# Fitting a minibinder to a LysR family regulator

How can a small helical protein grip a surface that mixes charged, hydroxyl-bearing and oily side chains? Polar groups must give up water to meet a partner, while nonpolar ones need a close fit. This is the problem posed by a site of helices and loops on a LysR family transcriptional regulator from Periweissella cryptocerci.

Target sequence: MKSKDICRGIYYFKEVNMDKTEHMQSFDIRLLYIFSTVAELKSVSRTAEILNLSQPTITKSIHQLEIFLNMSLFTRNKGMMLTAAGQRAYEHSQYVLKSFETFGQIRSKDI

Starting binder, 78 residues: QFMGFTEEEIEELAELLFYNDDEFDKVMNELFKLAKSQEIKDKLGEIYYNIYGSKYKDGDKEKFIKLFKEFLKVLENQ

The two are predicted to dock like this:
């Protein structure tokens, strides 16, 4: 395959996926990790302690993820209880986080 | 009466925090440092999640002020 054909394919792919790429740029995988930890501990304060972050930082991260997903992840009632949407997001977050961890191990296996 | 502030002064502070993101972050971070127990830290975290939503998701000043007062009451009564 000639380099000119490869460049043309890359340029076309970029054009077709422009909105998708911009959406993913608002995403930080740390948001999933923070969210999943709050969901597991049911506590913002304990999550903040474990991750060595402030409680406001934890809440901001959850808010950013809620914007990204366009959904509320926790109920407005007492306690950090997942919504139905939050439960589904938690289940998917586990898959994504595991895949990310596996990706990080590729280099050690090649060496 | 939290830290010697009157109800009117607390509401004035809450209104400032509702309209000023930098002061909101600064003040809330300092207030969290006053929590003396894990139980209080947990309760404050729950209230803060709702405070944040009232400001940034709802844009509801009256709800924000009510929740901010609740946050301060938890600290006062610890």

Every structure and change in binding here is predicted rather than measured. Each candidate carries two mutations in the binder and is compared with the parent sequence, the best design up to that point.

## 1. Positions 49 and 53

Do threonine in place of Tyr49 and proline in place of Gly53 leave binding better or worse?

Result: Worse, as predicted, with no reliable pose.

In the parent sequence, Tyr49 on helix 3 hydrogen-bonds to the target's Glu66 and lies against its Phe74 and Met80. Threonine probably cannot reach as far, and proline may distort the helix. Either could be responsible.

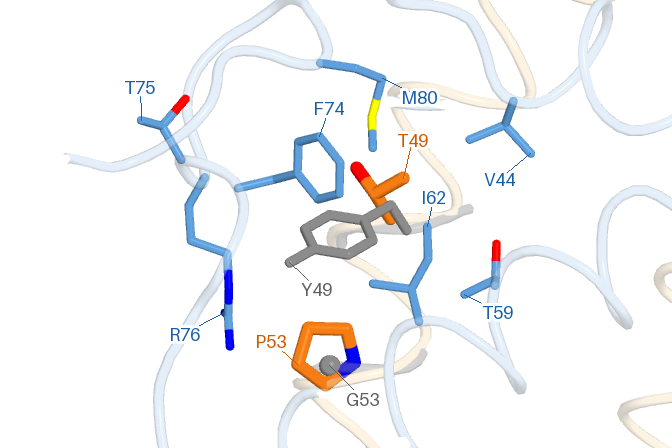
Threonine 49 and proline 53 overlaid on the parent's pose near target Phe74, Arg76 and Met80, with old side chains gray, new ones orange and target residues blue. Here and below, any dashes link polar atoms that lie close in one sampled model; the discussion ignores those that don't recur across predictions.

## 2. Positions 25 and 52

With valine in place of Asp25 and isoleucine in place of Tyr52, does the binder hold on more or less avidly?

Result: Less avidly, by prediction, and its placement is uncertain.

Asp25 on helix 2 forms a salt bridge with the target's Lys60, while Tyr52 on helix 3 covers target Thr59, Lys60 and His63. The replacements offer neither a charge nor a flat ring, and both branch close to the backbone, which helices tend to disfavor.

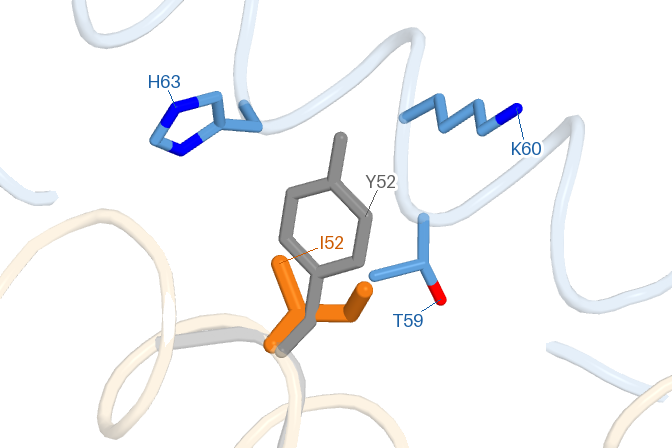
Isoleucine in place of Tyr52, overlaid on the parent's pose beside target Thr59, Lys60 and His63.

## 3. Positions 46 and 52

What is the verdict on glutamine in place of Glu46 and phenylalanine in place of Tyr52?

Result: Neutral. Predicted binding is about unchanged, so the parent sequence stays.

Gln46 on helix 3 still meets the target's Gly79 and adds a hydrogen bond to the backbone of target Arg76. Phe52 keeps the same packing partners as tyrosine, suggesting that the ring matters more than its hydroxyl.

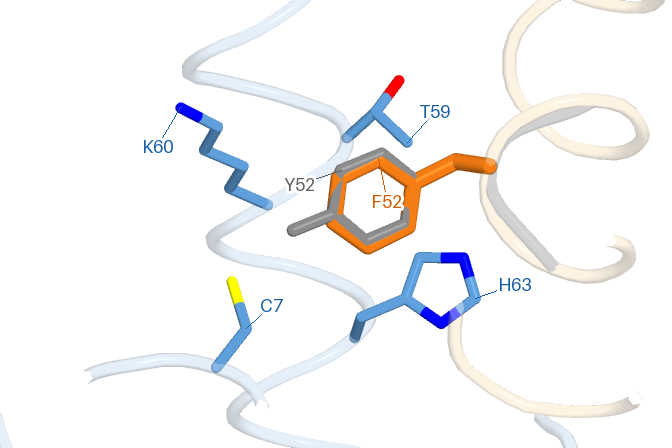
Phenylalanine in place of Tyr52 beside target Thr59, Lys60 and His63, with the old binder overlaid on the new pose.

## 4. Positions 46 and 57

What should we expect from aspartate in place of Glu46 and isoleucine in place of Lys57?

Result: Likely impaired binding, without a dependable pose.

The shorter aspartate may fall short of the target's Gly79. Isoleucine cannot reproduce the hydrogen bond that Lys57, late in helix 3, makes with target Ser72.

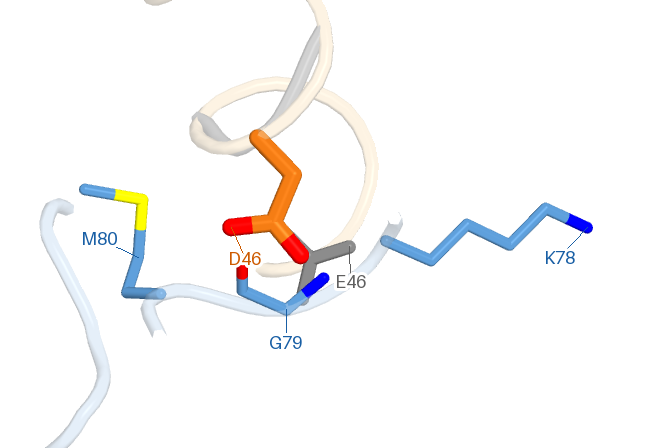
Aspartate in place of Glu46, overlaid on the parent's pose near target Lys78, Gly79 and Met80.

## 5. Positions 42 and 46

Is binding better or worse with threonine in place of Asp42 and asparagine in place of Glu46?

Result: Worse in the model, which finds no convincing placement.

Asp42 on helix 3 hydrogen-bonds to the target's Ser43 and Ser45, an arrangement threonine may not match. Position 46 is shortened again, so reach could matter there, although neither shortening is tested alone.

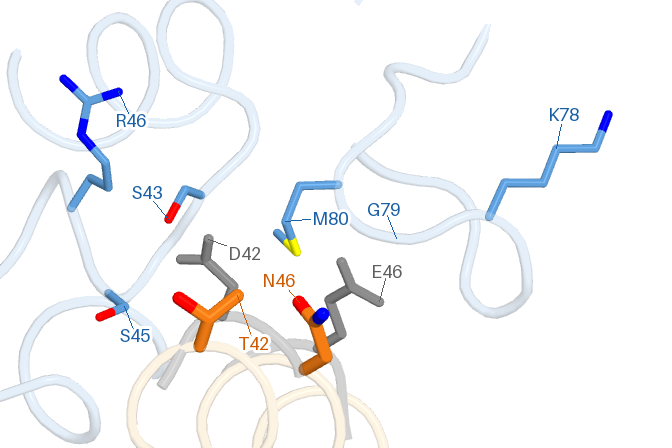
Threonine 42 and asparagine 46 near target Ser43, Ser45 and Gly79.

## 6. Positions 38 and 48

Would arginine in place of Gln38 and phenylalanine in place of Tyr48 make binding less or more avid?

Result: More avid, the prediction says. This candidate becomes the parent sequence.

At the start of helix 3, Arg38 gives up glutamine's hydrogen bond to the target's Ser45, stays against target Arg46 and gains a salt bridge with target Glu49. Phe48, farther along, rests on target Pro56 and Thr59 as tyrosine did. The new charge pair is a plausible benefit, but the credit belongs to both mutations together.

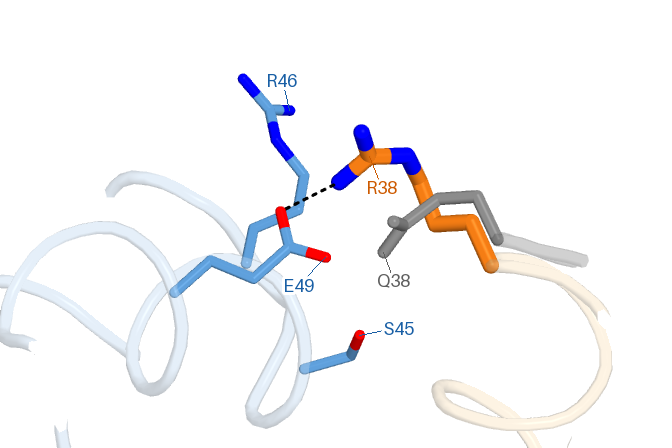
Arginine in place of Gln38 beside target Ser45, Arg46 and Glu49.

## 7. Positions 42 and 52

How do glutamine in place of Asp42 and arginine in place of Tyr52 fare?

Result: Unfavorably, with far weaker predicted binding and no trustworthy pose.

Glutamine may disturb Asp42's hydrogen bond to the target's Ser43. Arginine replaces a ring with a positive charge beside target Lys60, where repulsion is plausible.

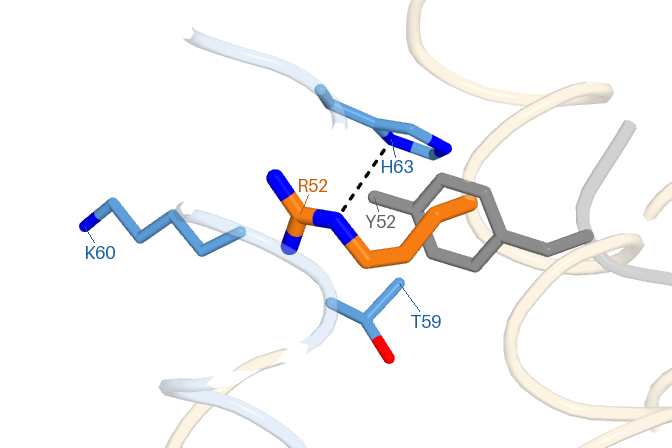
Arginine in place of Tyr52 near target Thr59, Lys60 and His63.

## 8. Positions 38 and 57

What is the expected outcome of glutamate in place of Arg38 and tyrosine in place of Lys57?

Result: Likely weaker than the parent sequence, with the pose unresolved.

Glu38 would face the target's Glu49 with a like charge. Tyrosine cannot keep the salt bridge that Lys57 makes with target Glu66 in this parent.

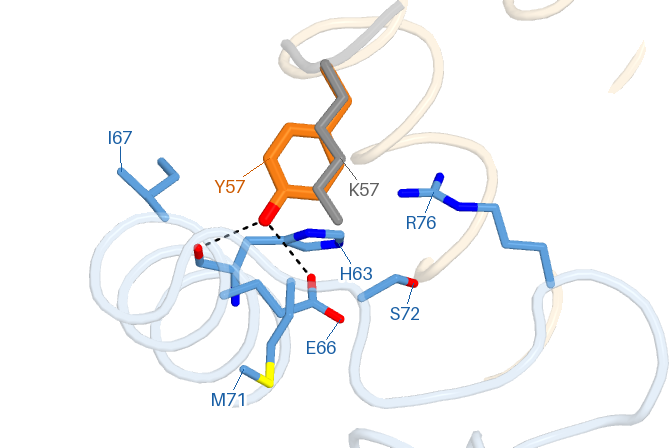
Tyrosine in place of Lys57 near target His63, Glu66, Ser72 and Arg76.

## 9. Positions 25 and 29

Do methionine in place of Asp25 and aspartate in place of Asn29 help or hurt binding?

Result: They are predicted to help, and both are carried forward.

Met25 trades the salt bridge with the target's Lys60 for packing against that lysine and target Pro56. Nearby on helix 2, Asp29 hydrogen-bonds to target Ser54, which asparagine only grazed. An exposed salt bridge can apparently be spared when other contacts replace it.

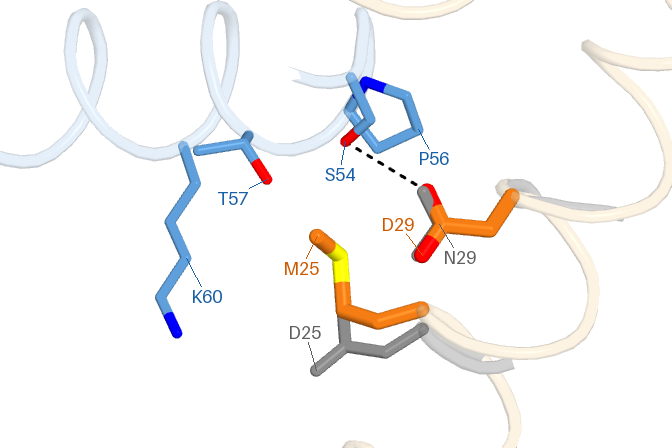
Methionine 25 and aspartate 29 beside target Ser54, Pro56 and Lys60, with the old binder overlaid on the new pose.

## 10. Positions 25 and 38

Does a candidate with tyrosine in place of Met25 and leucine in place of Arg38 bind more or less avidly?

Result: Far less avidly, by computation, and it has no settled pose.

A rigid ring may fit the target's Pro56 and Lys60 less readily than flexible methionine. Leucine can supply neither Arg38's salt bridge with target Glu49 nor the hydrogen bond it now shows to target Ser45.

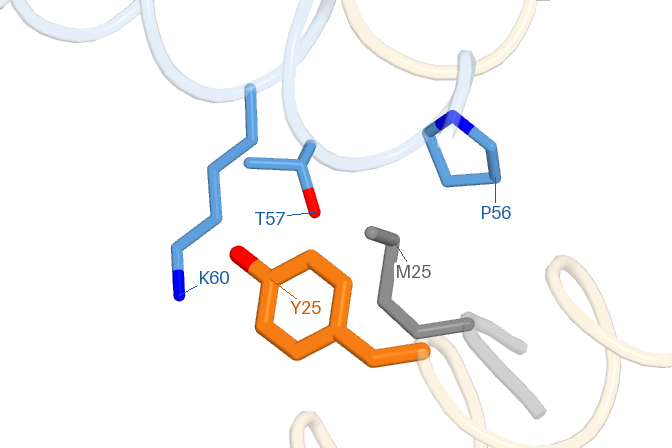
Tyrosine in place of Met25 near target Pro56, Thr57 and Lys60.

## 11. Positions 41 and 52

What is the verdict on asparagine in place of Lys41 and tryptophan in place of Tyr52?

Result: Unfavorable, with much weaker modelled binding.

Asn41 on helix 3 keeps the backbone hydrogen bond to the target's Gln55 and adds another, while Trp52 retains tyrosine's partners. Elsewhere, the binder's Asp29 and Arg38 lose their bonds to target Ser54 and Ser45. A bulkier ring might shift the binder, but the local contacts do not explain so large a drop.

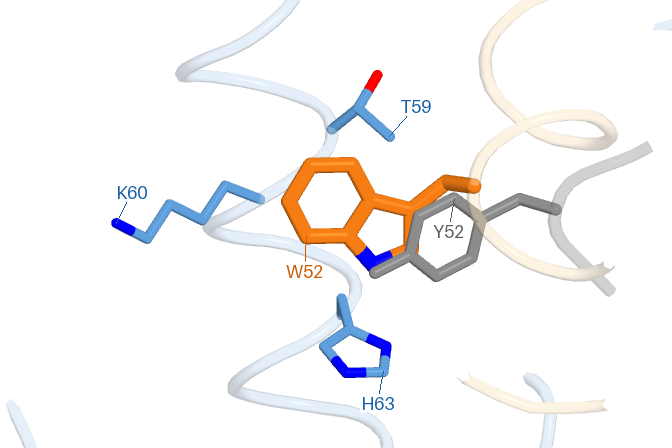
Tryptophan in place of Tyr52 beside target Thr59, Lys60 and His63.

## 12. Positions 57 and 70

What should follow from glutamate in place of Lys57 and lysine in place of Glu70?

Result: Likely improved binding. This is the new parent sequence.

Glu57 gives up bonds to the target's Glu66 and Ser72 and sits near Glu66's like charge. In exchange, it hydrogen-bonds to target His63 and removes a positive charge from beside target Arg76. The binder's Tyr49 and Asn50 gain contacts with that arginine, perhaps as a consequence, while Asp29 loses its bond to target Ser54. Position 70 on helix 4 has no lasting target contact before or after, though an indirect effect is possible.

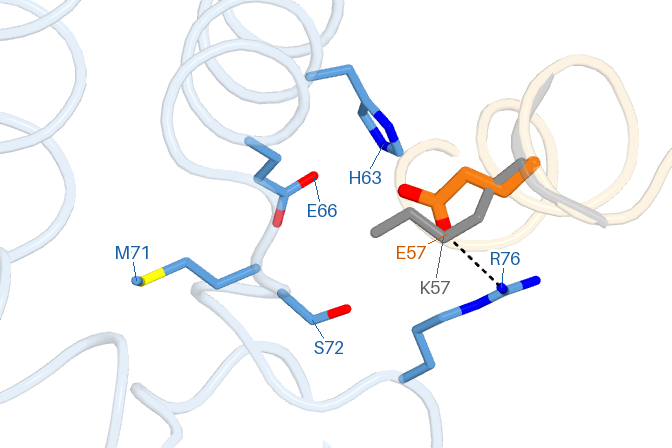
Glutamate in place of Lys57 among target His63, Glu66, Ser72 and Arg76.

## 13. Positions 49 and 57

Is binding better or worse with histidine in place of Tyr49 and arginine in place of Glu57?

Result: Predicted to be far worse.

Tyr49 engages the target's Glu66, Phe74, Arg76 and Met80, but the smaller histidine keeps only Met80. Arg57 loses target His63 and brings positive charge against target Arg76, to which the binder's Asn50 loses hydrogen bonds. Both mutations appear to loosen the same patch.

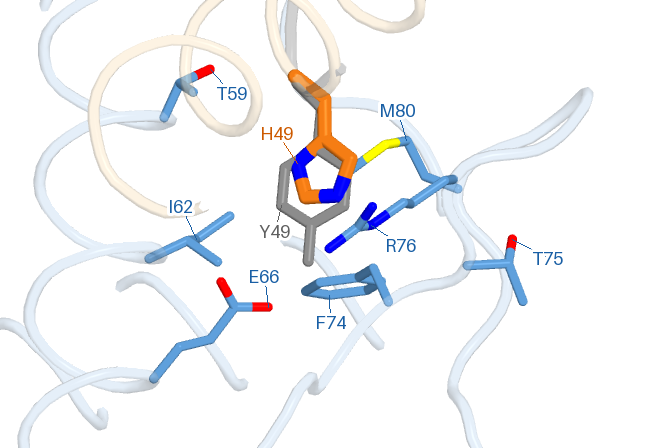
Histidine in place of Tyr49 near target Glu66, Phe74, Arg76 and Met80.

## 14. Positions 50 and 57

Do aspartate in place of Asn50 and arginine in place of Glu57 give more or less avid binding?

Result: Less avid, according to the model.

An acid might seem a natural partner for the target's Arg76, yet Asp50 on helix 3 only brushes it. Asparagine bonds to that residue, backbone included, and its amide can donate hydrogen bonds as aspartate cannot. Arg57 also scarcely reaches target His63, so the cause may be shared.

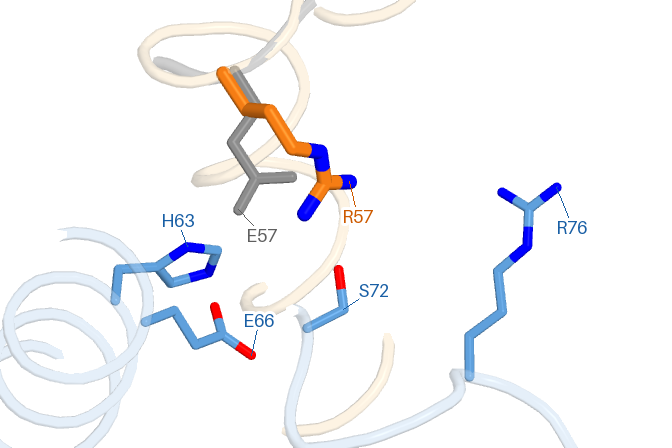
Arginine in place of Glu57 near target His63, Glu66, Ser72 and Arg76.

## 15. Positions 32 and 41

How do isoleucine in place of Phe32 and tyrosine in place of Lys41 turn out?

Result: Unfavorably. Computed binding is far weaker.

Ile32 on helix 2 still meets the target's Gln55 and Pro56, and Tyr41 keeps lysine's contacts while adding packing against Gln55. However, the binder's Arg38, Asp42 and Glu46 each lose a contact as others appear elsewhere. The interface may be reseating less favorably.

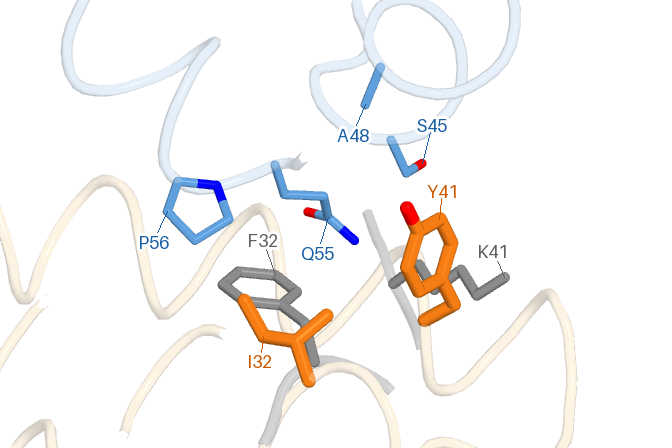
Isoleucine 32 and tyrosine 41 beside target Ser45, Gln55 and Pro56.

## 16. Positions 41 and 42

What is the outlook for serine in place of Lys41 and glutamine in place of Asp42?

Result: Likely comparable to the parent sequence, which is retained.

Gln42 loses aspartate's hydrogen bonds to the target's Ser43 and Ser45, but Ser41 gains bonds to target Ser45 and Gln55. One may offset the other. This also cautions against blaming Gln42 alone in candidate 7.

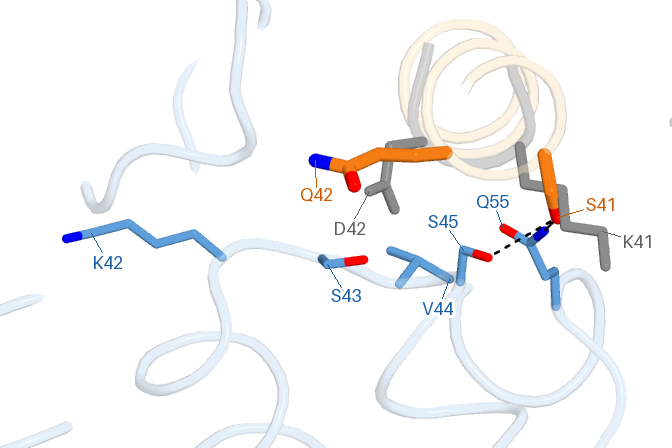
Serine 41 and glutamine 42 near target Ser43, Ser45 and Gln55.

## 17. Positions 38 and 42

Do asparagine in place of Arg38 and asparagine in place of Asp42 leave binding better or worse?

Result: Much worse, as modelled.

Short, neutral Asn38 makes only glancing contact with the target's Glu49, and Asn42 bonds only to target Ser43. Both thus let go of target Ser45, and the binder's Lys41 does too. This end of the interface seems to lose its support without compensation.

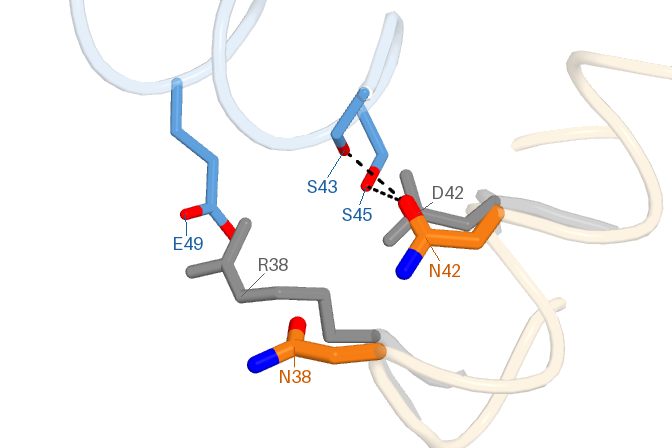
Asparagines 38 and 42 near target Ser43, Ser45 and Glu49, with the old binder overlaid on the new pose.

## 18. Positions 25 and 32

With valine in place of Met25 and leucine in place of Phe32, is binding less or more avid?

Result: Far less avid, by prediction.

Val25 loses the target's Lys60 and hardly reaches its Pro56. Leu32 keeps phenylalanine's partners, but the binder's Lys41 loses its hold on target Ser45 and Gln55, pairing with target Glu49 instead. Smaller side chains on helix 2 may let the binder slip.

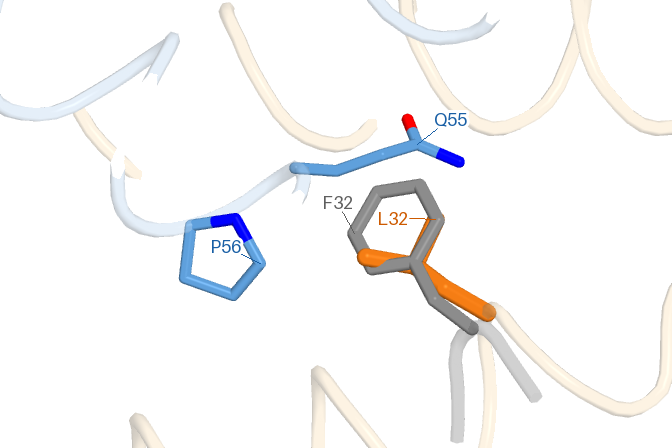
Leucine in place of Phe32 beside target Gln55 and Pro56.

## What this target wants

The best design is candidate 12, which keeps the mutations of candidates 6 and 9. It is predicted to bind far better than the starting binder, with a confidently modelled interface.

Final sequence: QFMGFTEEEIEELAELLFYNDDEFMKVMDELFKLAKSREIKDKLGEIFYNIYGSKYEDGDKEKFIKLFKKFLKVLENQ

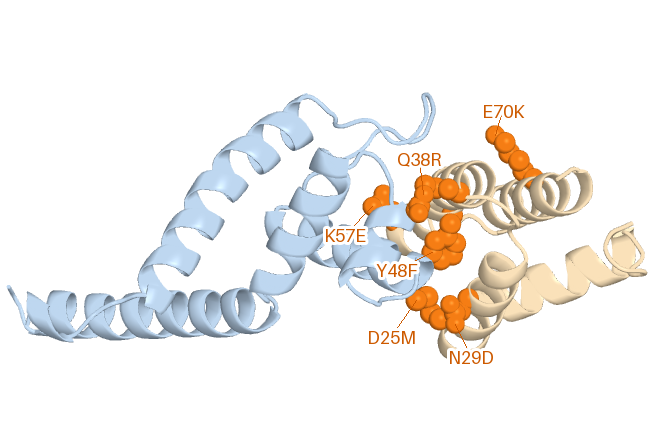
The final complex, with the target pale blue, the binder pale orange and side chains that differ from the start as orange spheres.

Because mutations come in pairs, preferences at single positions remain inferences. The predictions favor nonpolar cover around the target's Pro56 and Thr59, supplied by the binder's Met25, Phe32 and Phe48, with tyrosine or phenylalanine at 52 reaching target Lys60 and His63.

At one end of helix 3, they favor long, positive Arg38 facing target Glu49, and hydrogen bonds to target Ser45 from Asp42 or, alternatively, Ser41 beside Gln42. Farther along, they favor glutamate or glutamine at 46 and Tyr49 spanning target Glu66, Phe74 and Met80. Around target Arg76, the preferred arrangement has hydrogen bonds from Asn50, a salt bridge from the untested Asp58, and Glu57 nearby bonding to target His63.

The predictions discourage shortening the side chains at 25, 38, 46 or 49, replacing the ring at 32, and putting arginine at 57 or isoleucine, arginine or tryptophan at 52. Extra bulk is no sure remedy either, since candidates with tyrosine at 25, 41 or 57 all have weaker predicted binding.